# Interface review of a minibinder against a cofactor biosynthesis protein

The target is the dinitrogenase iron-molybdenum cofactor biosynthesis domain-containing protein from Chloroflexota.

Target sequence: MPTKIAIPTDDGITISRHFGRAKAFLIVTLDNGEVVSQELRELPDAGHHDHHDHPHHDHHHDHPHGMGGNPAHMAKFEAVRDCQFLIGGGMGAPAMNRLQAMGIQVALTDHKAIADLLEEVKTGQVKHNPKRVHHHH

Starting binder sequence: PPESPAEKRRRIRELLEAARRELDRLARESGNARRYRLYARQLTEVVRQLAARDLDRAISVVVRFVDYLPSDDRDQVLRRLRRR

Here is the predicted structure of the unmutated complex.
């Protein structure tokens, strides 16, 4: 059965430490324990949003009606909606809760390289480190 | 003068082919053949997708491919690249 795993990343090679700051997701499709495809889903503001934003209370940006914030932030959850798993390097509890509410299983890994994580995934055992959830004392 | 987009695409292709040669060699010589075949596939796919949108980012990723190797493998690759 094909399984889609979303991995937050800035370079497609390493796992992002921060879900909210990731520039992209690598979407890895597994079938029978083998990687059958890898898709880099870049978030939409990389070249469009960079230096023309005004910090004041002005909602007349070039963005579509009703959007006054960072399109990449809003797009993160849409980019992974079709995935069964998300494996990241760290995230805040609100982001984790939202992903779980979307039916996505979340794990936080100590691996830095995506290739090392994918080797672990192929053996069917992904270790979750709960200390990588960002929270107050 | 700044490198043109065509020159950057040529450099990306050359760098990627060099990286793949080293990763393929490591796959044949190490007990971690599956890992290195996966990394070579991953690197190729990611660099091609980045190059469609951001040539400088694609160059940065392919130039840094050694940074994610285990230390012994990284040192071996760097010695080979320094010789020629």
């Amino acid at each position: 059965m094909p399984t889609k795993i979303a991995i937050p990343t800035d370079d497609g090679i390493t796992i992002s430490r921060h879900f909210g700051r990731a520039k992209a997701f690598l979407i890895v499709t597994l079938d029978n324990g083998e990687v059958v495809s890898q898709e880099l889903r870049e978030l939409p503001d990389a070249g469009h949003h960079d230096h023309h934003d005004h910090p004041h209370h002005d909602h007349h940006h070039d963005h579509p009606h009703g959007m006054g914030g960072n399109p990449a932030h809003m797009a993160k959850f849409e980019a992974v909606r079709d995935c069964q798993f998300l494996i990241g390097g760290g995230m805040g509890a609100p982001a984790m809760n939202r992903l779980q509410a979307m039916g996505i299983q979340v794990a936080l890994t100590d691996h830095k390289a995506i290739a090392d994580l994918l080797e672990e995934v192929k053996t069917g055992q992904v270790k979750h480190n709960p200390k990588r959830v960002h929270h107050h004392h | 003068p700044p490198e043109s987009p065509a020159e950057k695409r040529r450099r990306i292709r050359e760098l990627l082919e060099a990286a793949r040669r080293e990763l393929d060699r490591l796959a044949r010589e190490s007990g971690n053949a599956r890992r290195y075949r996966l990394y070579a596939r991953q690197l190729t796919e990611v660099v091609r997708q980045l190059a469609a949108r951001d040539l400088d980012r694609a160059i940065s990723v392919v130039v840094r491919f050694v940074d994610y190797l285990p230390s012994d493998d990284r040192d071996q690759v760097l010695r080979r690249l320094r010789r020629r």

Every structure here is computed, and every binding outcome is a prediction from the modelled interface, not a measurement.

## The middle of helix 2 and the face of helix 3

The first mutant has alanine in place of Glu45, on the binder's helix 2, and proline in place of Ser71, on helix 4. The modelled interface improves over the starting design, and this mutant becomes the reference, the design that later substitutions build on and are compared with.

Position 45 only grazes target Gln38 with either side chain, and position 71 has no lasting contact before or after. Elsewhere, binder Gln49 comes to rest against target Glu39, while binder Val46 loses touch with target Ile13. These small shifts do not explain the gain, and neither substitution can be credited alone.

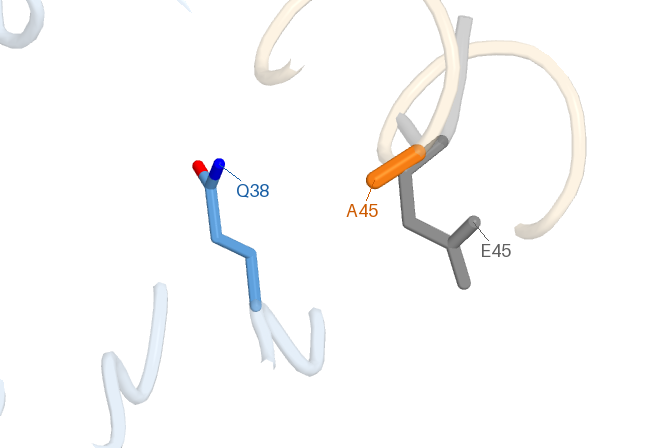
Alanine in place of binder Glu45 near target Gln38, with the old side chain in gray, the new one in orange and the target's residues in blue. Throughout, dashed lines are the polar contacts of just the one model drawn; the text goes by what most predictions agree on, which may be fewer bonds.

With alanine in place of Val61, on binder helix 3, the modelled interface deteriorates sharply. In the reference, the valine lies against target Asp11 and Ile13, both in a loop, whereas the mutant cannot be placed on the target with confidence. Alanine is probably too short to cover the isoleucine, leaving a gap where the branched valine buries nonpolar surface. Val61 stays.

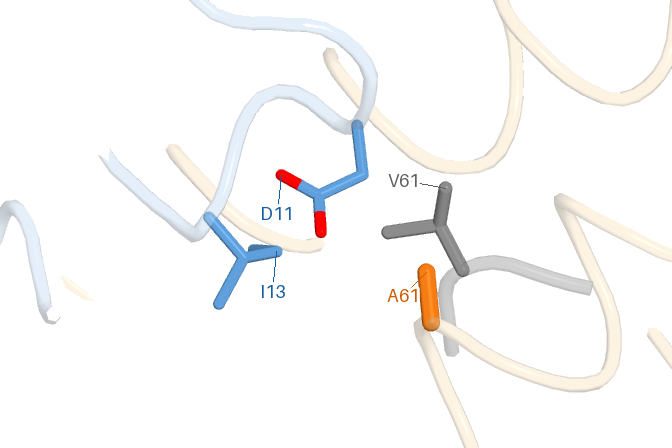
Alanine in place of binder Val61, with target Asp11 and Ile13.

## Helix 2 beside the target's helix, and Arg57 on helix 3

The next mutant carries tyrosine in place of Leu38, on binder helix 2. The result is a large deterioration of the modelled interface. Leucine nestles against Leu118 and Glu119 on the target's helix, and with tyrosine no reliable binding arrangement emerges. A plausible reading is that the space between the helices suits a compact aliphatic side chain and cannot take a long, rigid ring.

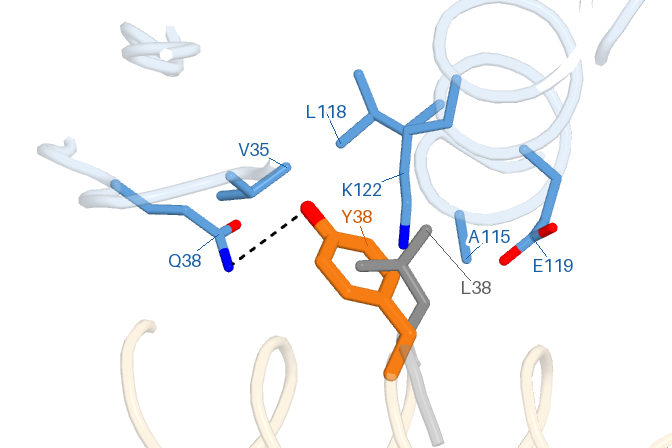
Tyrosine in place of binder Leu38, among target Val35, Ala115, Leu118, Glu119 and Lys122.

Phenylalanine in place of Leu38 comes together with leucine in place of Arg57, on binder helix 3. The modelled interface deteriorates severely, and the reference stands. The mutant's position on the target is uncertain, so neither the old packing at position 38 nor the arginine's contacts have a clear replacement. Arg57 normally donates a hydrogen bond to the backbone of target Asp10 and forms a salt bridge with target Glu42, and a leucine side chain can do neither. Either substitution could account for the loss.

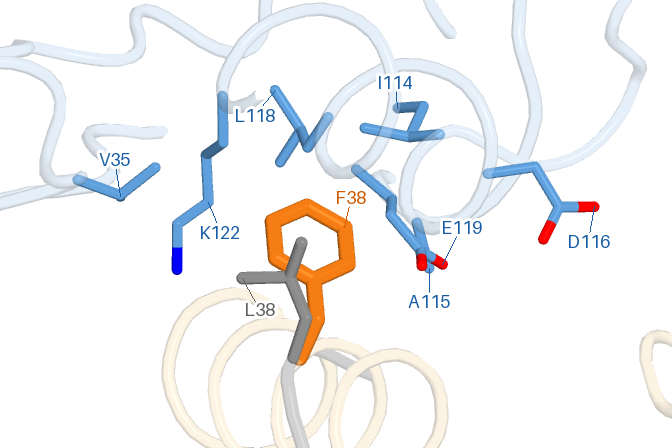
Phenylalanine in place of binder Leu38, overlaid on the reference pose, with target Val35, Ala115, Leu118 and Glu119.

Histidine in place of Arg34 is paired with methionine in place of Gln42, both on binder helix 2. Here the modelled interface deteriorates, and neither is kept. In the reference, Arg34 leans on target Glu119. Gln42 hydrogen bonds to the backbone of target Gly12 and Ala115 while lying against target Ile13, Gln38 and Ile114. The mutant gives no dependable placement. Methionine lacks the amide behind those hydrogen bonds, which may matter, but its effect cannot be separated from that of the histidine.

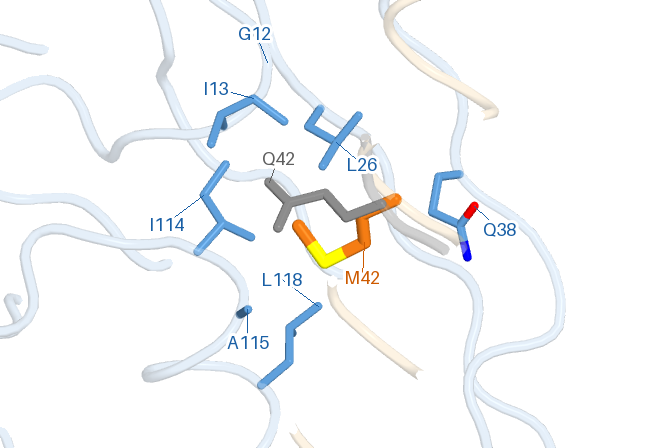
Methionine in place of binder Gln42, with target Gly12, Ile13, Gln38, Ile114 and Ala115.

With asparagine in place of binder Gln42 as the only substitution, the modelled interface improves greatly, and this mutant becomes the reference. Asparagine keeps the amide on a side chain one carbon shorter. It retains the hydrogen bond to the backbone of target Gly12 and forms one with target Gln38, giving up the bond to Ala115 and the glutamine's packing.

Contacts also appear farther away. Binder Asn32 hydrogen bonds to target Glu119, binder Val46 returns to target Ile13, and binder Arg53 bonds to the backbone of target Leu40. This spread suggests that the shorter amide lets the whole of helix 2 sit better.

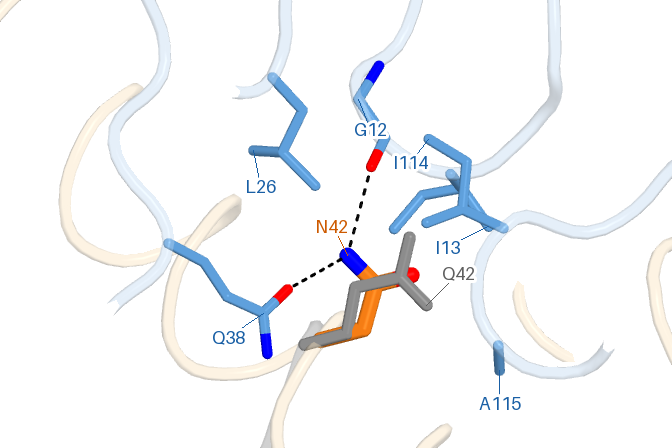
Asparagine in place of binder Gln42, with target Gly12, Ile13, Gln38, Ile114 and Ala115.

Threonine in place of binder Arg57 makes the modelled interface deteriorate steeply. The arginine links the backbone of target Asp10 to the carboxylate of target Glu42, and without it the binder has no well-defined position. Threonine is polar, but it is uncharged and probably too short to span these groups. As a lone substitution, it shows that Arg57 matters to the prediction in its own right.

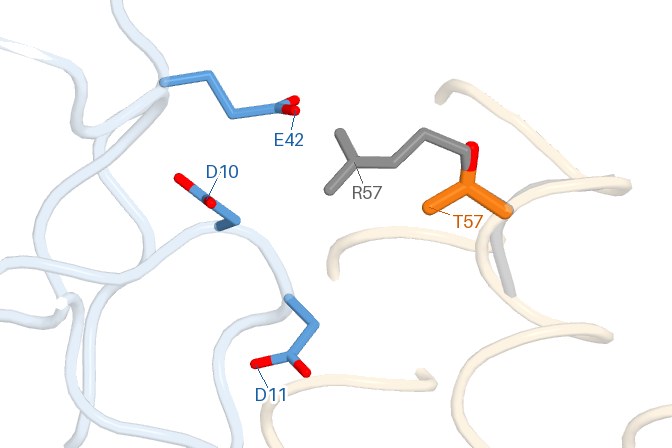
Threonine in place of binder Arg57, overlaid on the reference pose, with target Asp10, Asp11 and Glu42.

Another mutant combines methionine in place of binder Asn42 with asparagine in place of binder Arg57. Its modelled interface deteriorates by a wide margin, leaving the reference as it is. No trustworthy arrangement replaces the bonds from Asn42 to target Gly12 and Gln38, or from Arg57 to target Asp10 and Glu42. The pair removes an amide at one site and a positive charge at the other, and the share of each is unknown.

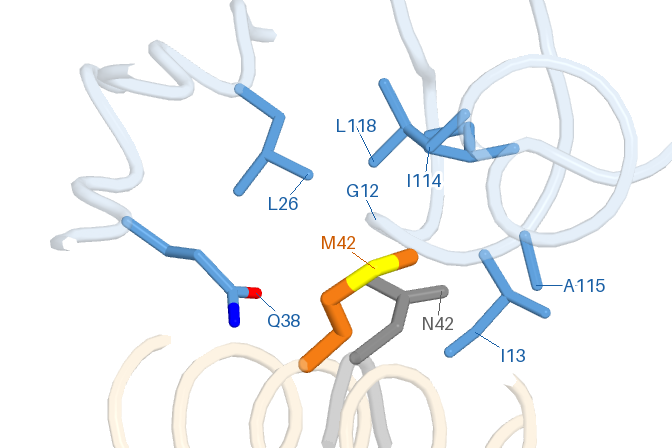
Methionine in place of binder Asn42, with target Gly12, Ile13, Leu26, Gln38 and Ile114.

When the binder has phenylalanine in place of Asn42, the modelled interface deteriorates heavily. The ring cannot reproduce the hydrogen bonds to target Gly12 and Gln38, and the mutant finds no convincing fit. Target Leu26, Ile114 and Leu118 make the neighbourhood look inviting for a hydrophobic group, yet the site appears to need a small polar one.

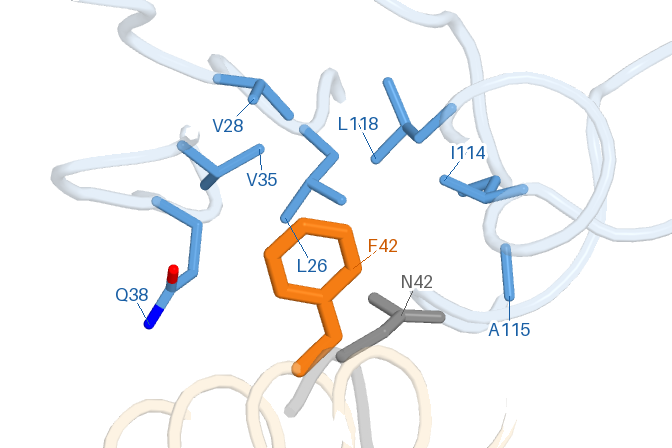
Phenylalanine in place of binder Asn42, among target Leu26, Val28, Val35, Gln38, Ile114 and Leu118.

Phenylalanine in place of binder Arg57 brings a large deterioration of the modelled interface. The ring offers neither a donor for the backbone of target Asp10 nor a charge for target Glu42, and the complex is left unresolved. Taken with the threonine mutant, this suggests that neither bulk nor polarity alone can stand in for a long, positively charged side chain.

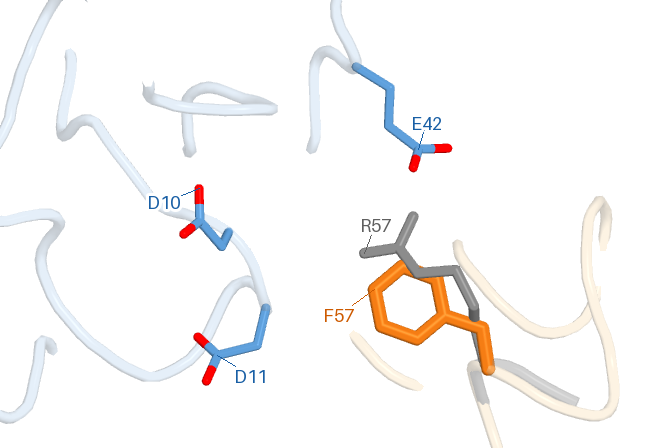
Phenylalanine in place of binder Arg57, overlaid on the reference pose, with target Asp10, Asp11 and Glu42.

## Along helix 2, from the target's helix to its strands

Lysine in place of Arg34 and threonine in place of Arg41, both on binder helix 2, leave the modelled interface essentially unchanged. They are not carried forward. In this reference, Arg34 only brushes target Glu119 and Thr123, and lysine is similarly loose beside Glu119. Arg41 rests on target Val35 and hydrogen bonds to its backbone, whereas threonine merely skims target Gln38. The bond from binder Asn32 to target Glu119 also disappears. These contacts seem dispensable, at least in this combination.

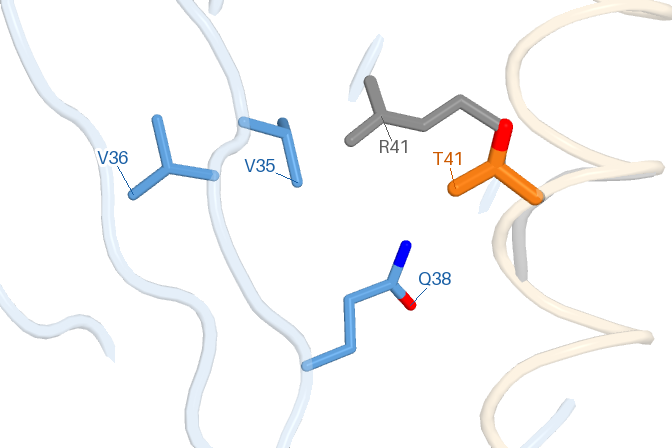
Threonine in place of binder Arg41, with target Val35, Val36 and Gln38.

The next mutant has glutamate in place of Arg53, on binder helix 2, along with alanine in place of Val61. The modelled interface deteriorates drastically. In the reference, Arg53 bonds to the backbone of target Leu40 and pairs with target Glu42, while Val61 covers target Ile13. The mutant's own contacts cannot be read with confidence. Glutamate would be expected to repel Glu42, but alanine at position 61 is already very damaging alone in an earlier reference, so the cost of reversing the charge remains open.

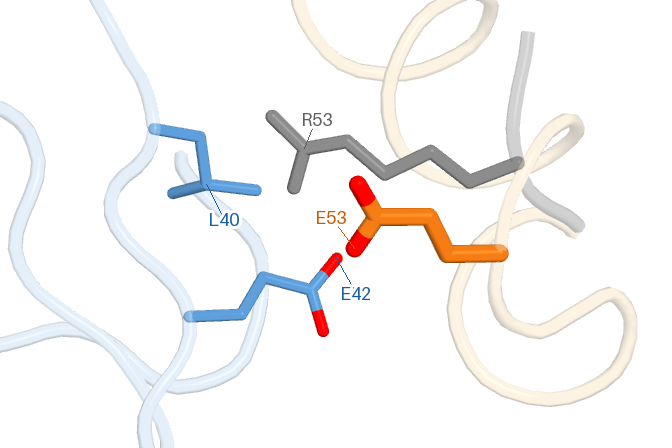
Glutamate in place of binder Arg53, with target Leu40 and Glu42.

With glycine in place of Asn32, in the binder loop before helix 2, and glycine in place of Ala45, the modelled interface deteriorates markedly. The hydrogen bond from Asn32 to target Glu119 goes, as does the light touch of Ala45 on target Gln38, and neither glycine keeps a stable contact. Binder Gln49 also stops packing against target Leu40. Binder Arg41 gains a backbone hydrogen bond to target Gln38, and binder Arg34 settles on target Glu119 but comes close to the like charge of target Lys122.

The Asn32 bond is lost without penalty in the lysine and threonine mutant, so it is unlikely to be the whole explanation. Glycine's flexibility may loosen helix 2 or the loop leading into it.

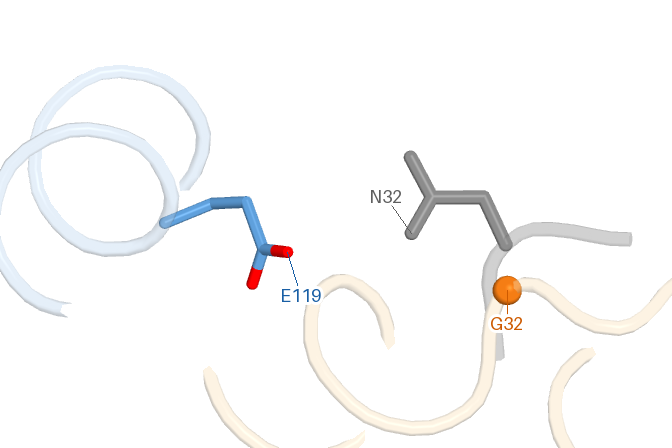
Glycine in place of binder Asn32, with target Glu119.

Tyrosine in place of binder Arg34 is combined with glutamine in place of binder Arg41. The modelled interface improves, and both pass into the new reference. Where the arginine makes only glancing contact, Tyr34 lies across target Glu119 and Lys122 and hydrogen bonds to the lysine. Gln41 preserves the backbone hydrogen bond and the packing at target Val35. Nearby, binder Arg35 gains packing against target Glu119 and binder Tyr39 against target Ala113, while binder Leu38 loses contact with Lys122.

A neutral ring with a hydroxyl plausibly suits this patch of mixed charges better than arginine does. The new contacts point toward the tyrosine, but no mutant isolates it, so the gain belongs to the pair.

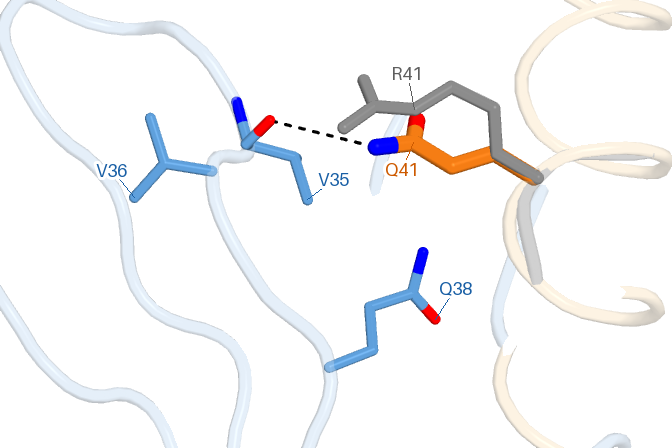
Glutamine in place of binder Arg41, with target Val35, Val36 and Gln38.

Alanine in place of binder Asn42 causes the modelled interface to deteriorate greatly. A methyl group cannot hydrogen bond to target Gly12 or Gln38, and the binder no longer has a credible placement. Since alanine is unlikely to crowd the site, the value of asparagine seems to lie in its amide as well as its small size.

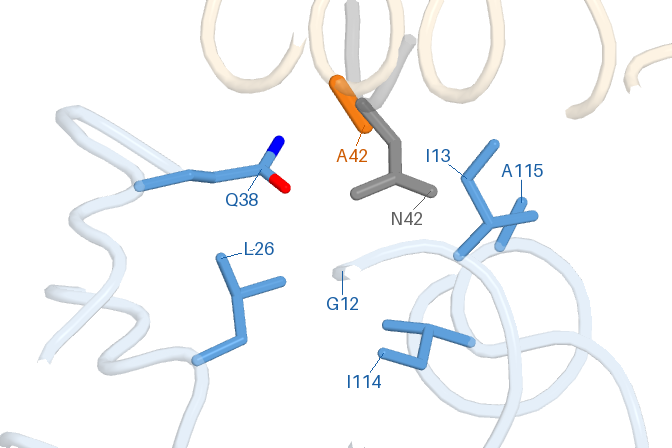
Alanine in place of binder Asn42, with target Gly12, Ile13, Gln38, Ile114 and Ala115.

With histidine in place of Gln49, on binder helix 2, the modelled interface deteriorates, and the glutamine stays. Gln49 hydrogen bonds to the backbone of target Gln38 and Leu40 and lies along target Glu39 and Leu40. Histidine still touches Leu40, but trades those backbone bonds for packing and a hydrogen bond at target Glu42.

Binder Tyr39 also leaves target Ala113 and Asp116, losing its hydrogen bond to the aspartate, and meets target Ile13. New packing of binder Leu38 on target Val35 and binder Ala45 on target Gln38 does not compensate. Glutamine's flexible amide, both donor and acceptor, probably matches the strand's backbone better than the ring does.

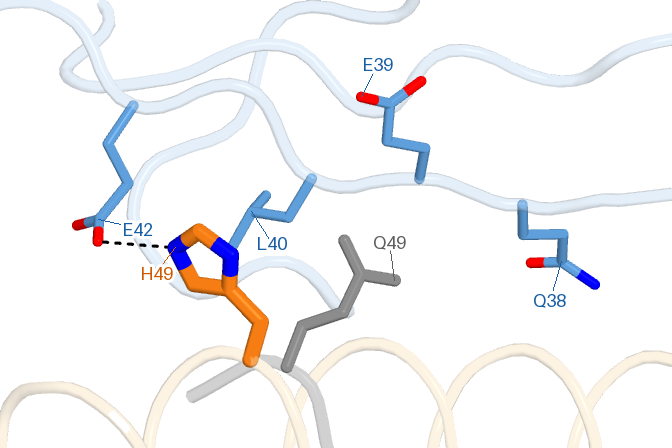
Histidine in place of binder Gln49, with target Gln38, Glu39, Leu40 and Glu42.

## The interface as a whole

The best design overall has tyrosine in place of Arg34, glutamine in place of Arg41, asparagine in place of Gln42, alanine in place of Glu45 and proline in place of Ser71. Its modelled interface improves greatly on the start and is predicted with confidence.

Final binder sequence: PPESPAEKRRRIRELLEAARRELDRLARESGNAYRYRLYAQNLTAVVRQLAARDLDRAISVVVRFVDYLPPDDRDQVLRRLRRR

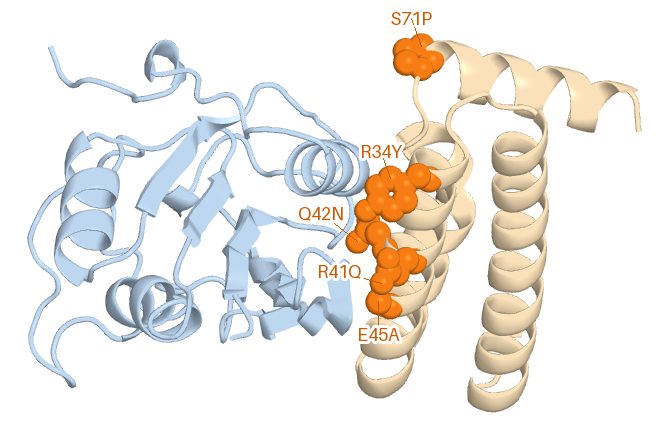
The whole final complex, with the target in pale blue, the binder in pale orange and the side chains that differ from the start as orange spheres.

The predictions favor a binder helix that offers amides of the appropriate length to the target's backbone. Binder position 42 does best with asparagine, bonded to target Gly12 and Gln38, and position 49 prefers glutamine to histidine along the strand at target Gln38 and Leu40. Binder position 57 calls for arginine, reaching target Asp10 and Glu42. Binder Arg53 shares that glutamate and is reasonable to keep, although it is never changed alone.

The nonpolar contacts appear sensitive to size, with binder Leu38 favored against target Leu118 and binder Val61 against target Ile13. Binder positions 34 and 41 allow more variety, and the best pair tried is tyrosine over target Glu119 and Lys122 with glutamine at target Val35. Binder Arg35, Tyr39, Val46, Leu50 and Tyr68 also line the interface, but their preferences are untested.

In the binder, the predictions argue against aromatic rings at position 38, nonpolar side chains at 42, uncharged replacements for Arg57, alanine at 61, and glycines at 32 and 45 together.